# Substitutions in a nanobody against a DUF5659 domain-containing protein

The nanobody covered a surface made of a helix, the loop leading into it and a strand near the N-terminus of its target, a DUF5659 domain-containing protein from the Microgenomates group. All structures and binding outcomes here were computed, and none was measured in an experiment.

Target sequence: MEDQDKNYKTSDFCLAAYLLAKNVPLTGTDREGGNRVTFLYQSSDELSLLISEYFQMQAVIEPMAFFAAQKRLKQIIYQK

Starting nanobody: QVQLVESGGGLVQTGGSLRLSCAASGRTFLVMVIGWFRQAPGKEREFVSSIQWYEGNTFYANSVKGRFTISRDNAKNTVYLQMNSLKAEDTAVYYCAAARRFYTTNTEPSDYDYWGQGTQVTVSS

Folding the sequences together gives this model.
């Protein structure tokens, strides 16, 4: 279980796109027996801050960067 | 700094119910996970349940699954532990804890940075 001890997991596509647009590297994905994709990230103080800003509606992102991140995530989800 | 205050403990009969509250204050934006632990006399502190502060994902120790429910009220910065079908072995001091970081399940006391002072739960026949 090499990176299970300190991982953050989310199925929130919008949050995952936001994190990708902020250059937080996706460390993996998991499809746990279905069509629901879970995105994995390395836990860190910086990740916690970004998540806090996102849920408090204080996140700031350049619109085309966010759009590109969404397209990139869809490629990851639908291209195996 | 984050402060945690537990409440809702008390004496209850076997089969009864009790609801614990954990009120968080201070720099609550630091909180990623809230967990509940308990310690019975002569025993080590053990994991009961945890909830991710923002997304609400939950995890339970096997001994409490189906009987206990953890939940949160974001507007009040408060996490609740609803304890149903209480048994004598549930008797313990219950502690609320907050973690700044995620771990797989946040089930170890060392995963947590801030702790409350505890609230006593006593289950009698």
């Amino acid at each position: 279980m090499e990176d299970q001890d300190k991982n953050y997991k989310t199925s929130d596509f919008c949050l995952a796109a936001y994190l990708l647009a902020k250059n937080v590297p996706l460390t993996g994905t998991d499809r746990e027996g279905g069509n629901r994709v879970t995105f994995l990230y390395q836990s860190s103080d910086e990740l916690s801050l970004l998540i806090s800003e996102y849920f408090q509606m204080q996140a700031v992102i350049e619109p085309m960067a966010f759009f590109a991140a969404q397209k990139r995530l869809k490629q990851i989800i639908y291209q195996k | 700094q984050v402060q945690l205050v537990e409440s809702g403990g008390g004496l209850v009969q076997t089969g009864g119910s009790l609801r614990l509250s954990c009120a968080a204050s201070g720099r609550t934006f630091l909180v990623m996970v809230i967990g509940w632990f308990r310690q019975a006399p002569g025993k080590e502190r053990e994991f009961v349940s945890s909830i991710q502060w923002y997304e609400g994902n939950t995890f339970y120790a096997n001994s409490v699954k189906g009987r206990f429910t953890i939940s949160r009220d974001n507007a009040k910065n408060t996490v609740y532990l609803q304890m149903n079908s209480l048994k004598a072995e549930d008797t313990a001091v219950y502690y609320c804890a907050a973690a700044r970081r995620f771990y797989t399940t946040n089930t170890e006391p060392s995963d947590y940075d801030y702790w409350g002072q505890g609230t006593q739960v006593t289950v009698s026949s």

Residues are numbered sequentially along each chain, not by an antibody scheme. Initially, the binder's CDR1 touched target Ser48, CDR2 spanned the helix and strand, and CDR3 reached from the helix to target Asp5. Each variant was made from, and compared with, the best design so far, called the parent.

1. For Asp111His, the predicted binding outlook was positive, and this variant became the parent. Neither residue at this CDR3 position touched the target steadily, while binder Arg101 moved near the like-charged target Lys6. The contacts did not explain the gain.

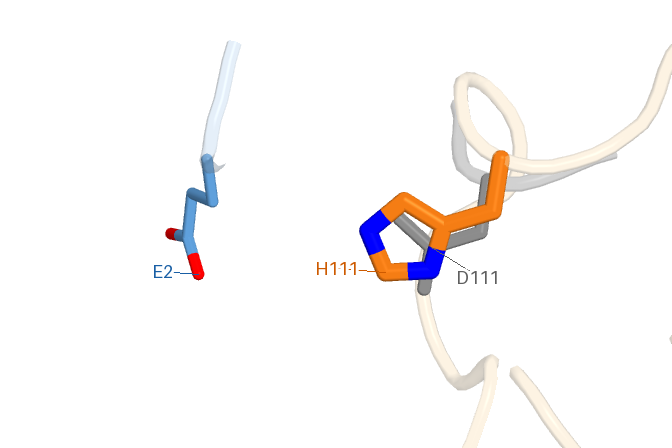
Asp111His with target Glu2; in close-ups the old side chain is gray, the new one orange and target residues blue. Each close-up shows one of several predicted models, with close polar atoms joined by dashes; a bond that most other predictions lack is treated as absent in the text.

2. Bearing Tyr54Lys, the binder was predicted to bind far less strongly, so the parent stayed. In CDR2, the tyrosine had hydrogen-bonded to target Ser52 and rested against Ser52 and Phe55. The variant could not be placed reliably on the target, perhaps because a flexible, charged chain replaced a broad ring.

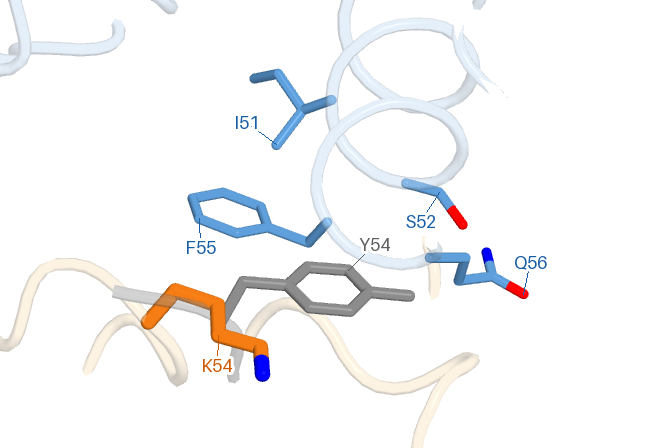
Tyr54Lys with target Ile51, Ser52, Phe55 and Gln56.

3. When the binder was modified through Glu55Asp/Tyr103His, its predicted affinity fell, and the pair was dropped. In CDR2, the shorter aspartate kept a hydrogen bond to target Tyr8 but lost the bond to Thr10 and the contact with Phe55. In CDR3, histidine bonded to the backbone of target Asp5 but left Lys6, and binder Thr104 shifted its backbone pairing from target Asp5 to Asn7. Either substitution could have been responsible.

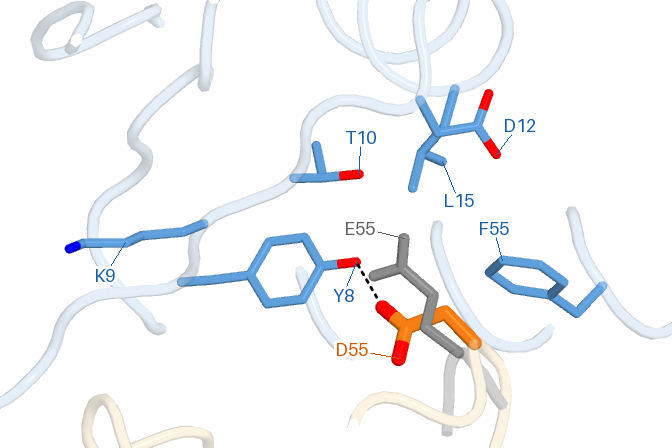
Glu55Asp with target Tyr8, Lys9, Thr10, Asp12, Leu15 and Phe55.

4. Swapping in Met32Gln/Arg100Phe gave a stronger predicted binder, which became the parent. In CDR1, glutamine lay against target Ser48 as methionine had, and its amide added hydrogen bonds to Ser52 and the Ser48 backbone. In CDR3, phenylalanine preserved arginine's backbone bond to target Ser48. Binder Phe29 also settled against target Ser52, Glu53 and Gln56, while binder Tyr54 lost its bond to Ser52. Neither substitution could be credited alone.

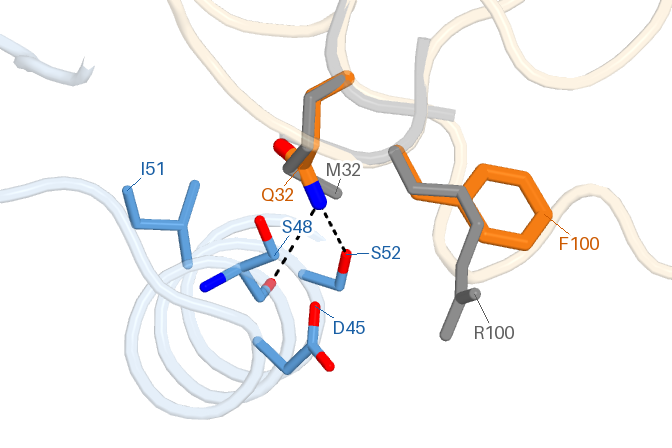
Met32Gln/Arg100Phe with target Asp45, Ser48, Ile51 and Ser52.

5. Phe102Gln, compared with the parent, was predicted to reduce affinity sharply and was discarded. This CDR3 phenylalanine had nestled against target Tyr8 and Ile51. Glutamine retained the Tyr8 contact and a backbone hydrogen bond to target Ser43 but lost Ile51, suggesting that a polar amide suited this hydrophobic patch poorly.

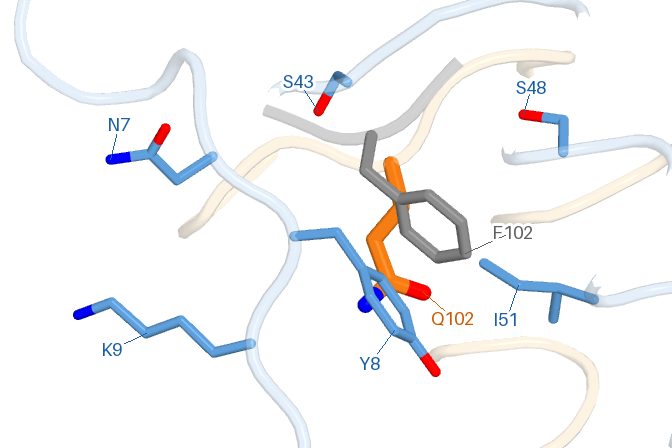
Phe102Gln with target Asn7, Tyr8, Lys9, Ser43, Ser48 and Ile51.

6. The computed outcome of Leu30Met for target engagement was essentially no change, and leucine stayed. Both CDR1 side chains leaned on target Leu49, and methionine also reached Ser48. One hydrophobic chain apparently served about as well as the other.

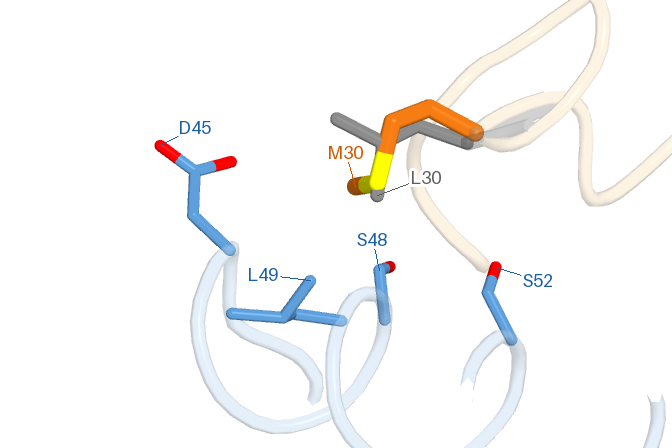
Leu30Met with target Asp45, Ser48, Leu49 and Ser52.

7. For Arg101Leu, the modelled binding outlook was favorable, and the substitution was carried forward. This CDR3 position traded a salt bridge with target Asp45 for packing against Ser44 and Asp45. Surface salt bridges often contribute little because water competes for both charges, so a compact, less flexible side chain may have been the better bargain.

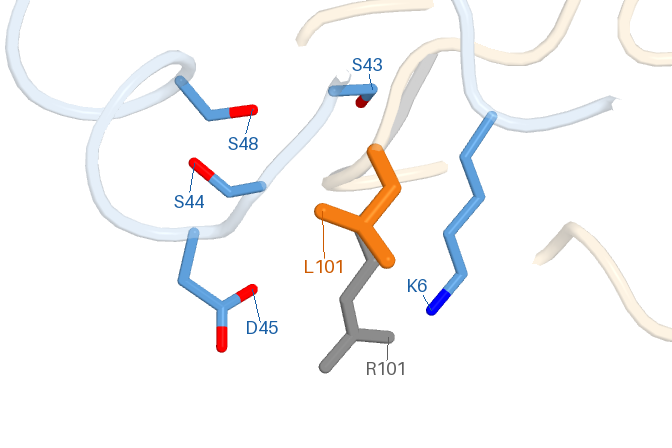
Arg101Leu with target Lys6, Ser43, Ser44, Asp45 and Ser48.

8. Bearing Leu30Gln/Thr104Tyr, the binder was expected to bind much more weakly, and the parent stood. Glutamine only grazed target Asp45, Leu49 and Ser52, giving up leucine's packing against Leu49. In CDR3, threonine had hydrogen-bonded to target Asp5 and Asn7; the bulkier tyrosine lost Asp5, paired backbones with Asn7 and lay against Lys9. The costs of these changes could not be separated.

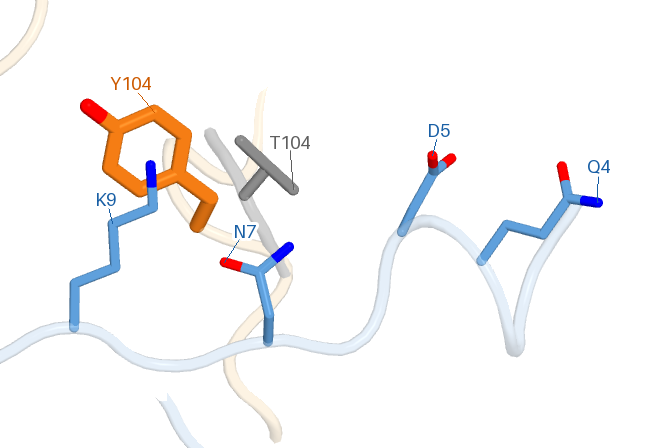
Thr104Tyr with target Gln4, Asp5, Asn7 and Lys9.

9. When the binder was altered through Glu55Lys/Leu101Ile, its computed affinity fell steeply, and neither substitution was kept. Glutamate had hydrogen-bonded to target Tyr8 and Thr10, and leucine had covered Ser44 and Asp45. Lysine might have seemed a match for nearby target Asp12, but no dependable binding arrangement emerged. The charge reversal, isoleucine's branching near the backbone, or both could have been at fault.

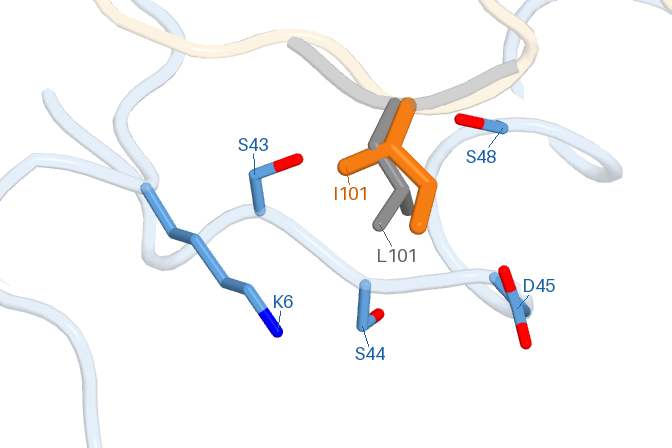
Leu101Ile, with the variant laid onto the parent's pose, beside target Lys6, Ser43, Ser44, Asp45 and Ser48.

10. Swapping in Gln32Ala left a far weaker predicted binder, so glutamine stayed. Alanine merely brushed target Ser48 and lost the hydrogen bonds to Ser48 and Ser52. Binder Phe29 also lost its packing along the helix. A restored bond from binder Tyr54 to target Ser52 and a new contact from binder Phe102 to Ser48 did not compensate. Glutamine therefore seemed both to grip the helix and to help position CDR1.

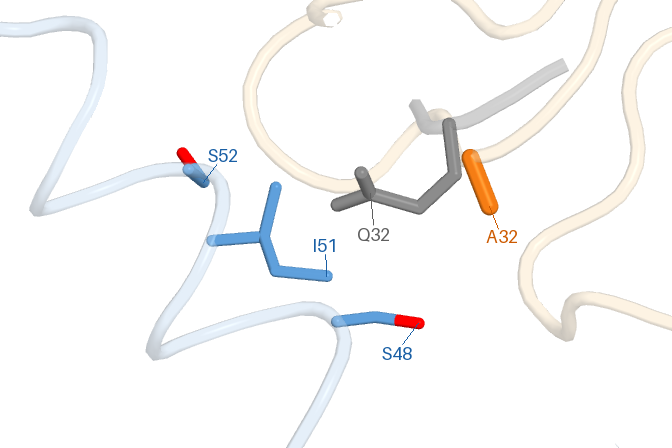
Gln32Ala with target Ser48, Ile51 and Ser52.

11. Leu101Gln/Phe102Leu, relative to the parent, was predicted to lower affinity greatly and was set aside. The parent's adjacent CDR3 residues had covered target Ser44, Asp45, Tyr8 and Ile51. Making one polar and the other smaller may have loosened that packing, but the variant's placement was too uncertain to tell.

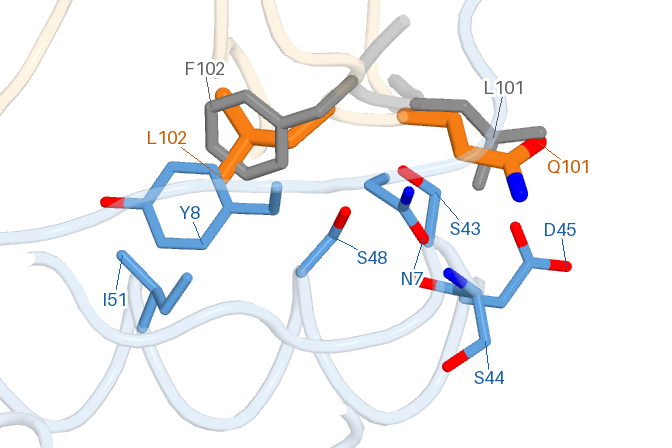
Leu101Gln/Phe102Leu with target Asn7, Tyr8, Ser43, Ser44, Asp45, Ser48 and Ile51.

12. The predicted outcome of Leu101Trp for target engagement was a large loss, and leucine was retained. Tryptophan still touched target Ser44 and Asp45, reached Lys6 and Ser43, and hydrogen-bonded to Asp45. These added contacts did not explain the result, although the large ring may have been hard to accommodate.

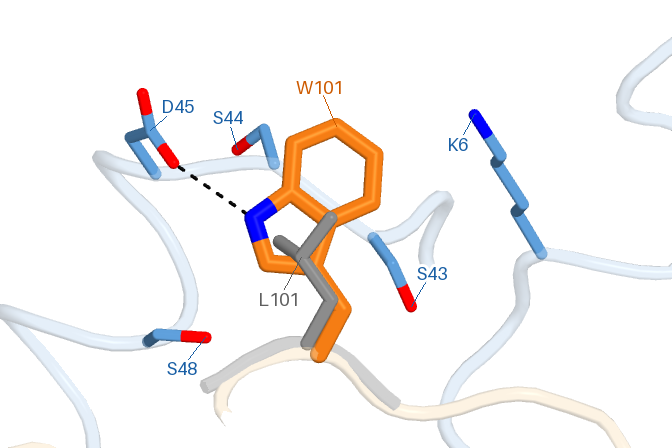
Leu101Trp with target Lys6, Ser43, Ser44, Asp45 and Ser48.

13. For Phe102Trp, the computed binding outlook was strongly negative, leaving the parent unchanged. Tryptophan kept the contact with target Tyr8 and the backbone bond to Ser43, but rested against Ser43 instead of Ile51. Aromatic character alone appeared insufficient when the ring had a different size and shape.

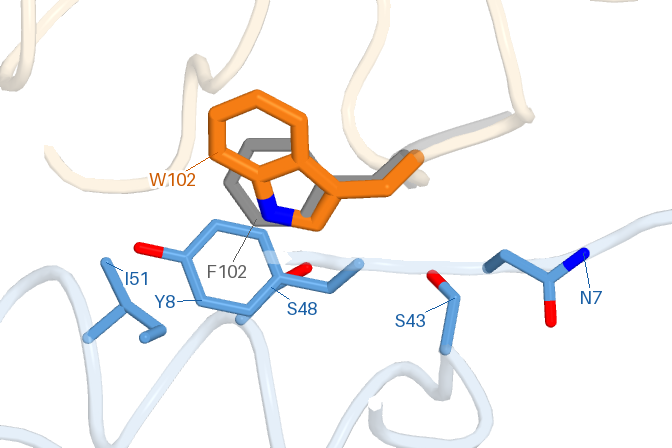
Phe102Trp with target Asn7, Tyr8, Ser43, Ser48 and Ile51.

14. Carrying Phe102Leu alone, the binder was modelled as binding far less strongly, and phenylalanine stayed. Like glutamine and tryptophan, leucine held on to target Tyr8 and Ser43 but missed Ile51. That shared loss suggested that this position needed to bridge Tyr8 and Ile51, which hydrophobicity alone did not ensure.

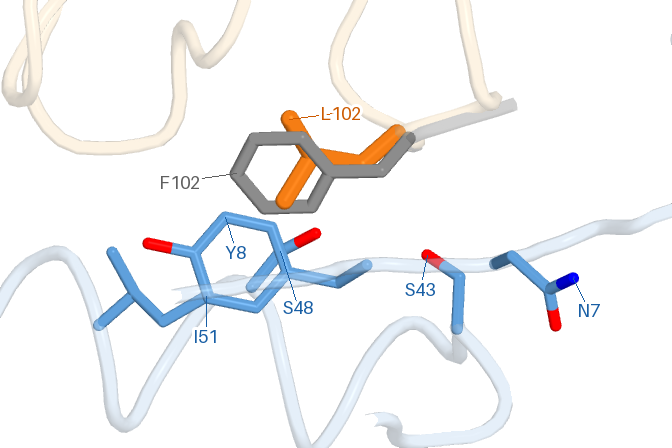
Phe102Leu with target Asn7, Tyr8, Ser43, Ser48 and Ile51.

15. When the binder was modified through Gln32Ile/Phe102Leu, its expected affinity dropped heavily, and the pair was rejected. The substitutions removed the amide bonded to target Ser48 and Ser52 and the ring spanning Tyr8 and Ile51, and no reliable complex resulted. Because Phe102Leu was already very costly alone, this revealed little about isoleucine.

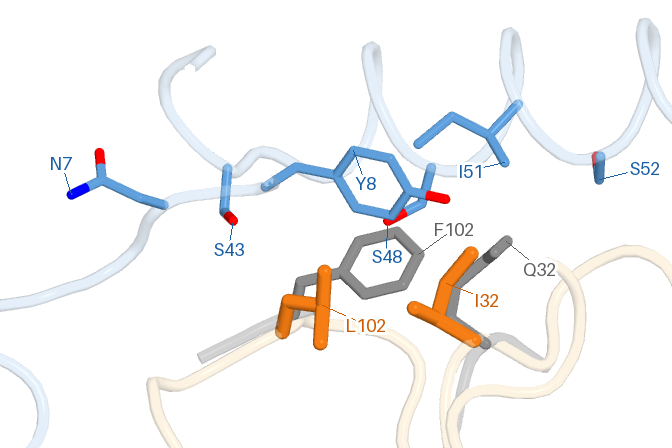
Gln32Ile/Phe102Leu with target Asn7, Tyr8, Ser43, Ser48, Ile51 and Ser52.

16. Swapping in Gln32Leu produced a weaker predicted binder, and the parent remained. Leucine preserved the packing against target Ser48 but could not form glutamine's hydrogen bonds to Ser52 and the Ser48 backbone. The loss was milder than with alanine, suggesting that both bulk and polarity contributed here.

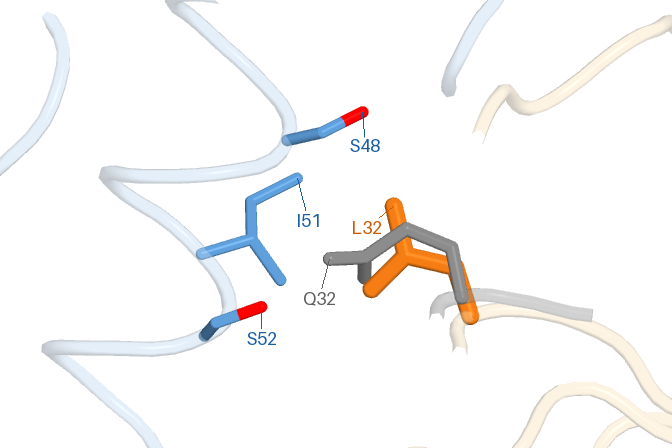
Gln32Leu with target Ser48, Ile51 and Ser52.

The best design overall was variant 7, carrying Met32Gln/Arg100Phe/Arg101Leu/Asp111His. It was predicted to bind far better than the starting nanobody, with moderate confidence in its modelled interface.

Final nanobody: QVQLVESGGGLVQTGGSLRLSCAASGRTFLVQVIGWFRQAPGKEREFVSSIQWYEGNTFYANSVKGRFTISRDNAKNTVYLQMNSLKAEDTAVYYCAAAFLFYTTNTEPSHYDYWGQGTQVTVSS

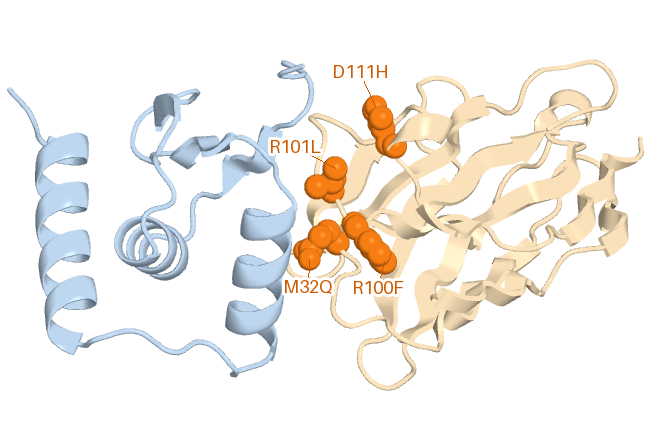
The whole final complex, with the target pale blue, the binder pale orange and side chains that differ from the start as orange spheres.

Against this target, the predictions favored well-fitted hydrophobic side chains in CDR3. Binder position 102 called for phenylalanine, bridging target Tyr8 and Ile51, and position 101 did better with leucine than with arginine or tryptophan. In CDR1, they favored glutamine at 32, bonding to the helix serines, and accepted leucine or methionine at 30 against target Leu49. In CDR2, tyrosine at 54, beside target Phe55, was much preferred to lysine.

The evidence was less direct for binder Glu55, Phe100, Tyr103 and Thr104, which touched the target but were changed only alongside other residues, while His111 helped for no visible reason. The predictions argued against shrinking position 32 or removing its amide, resizing the side chain at 102, and assuming that an added contact or a salt bridge would by itself strengthen binding.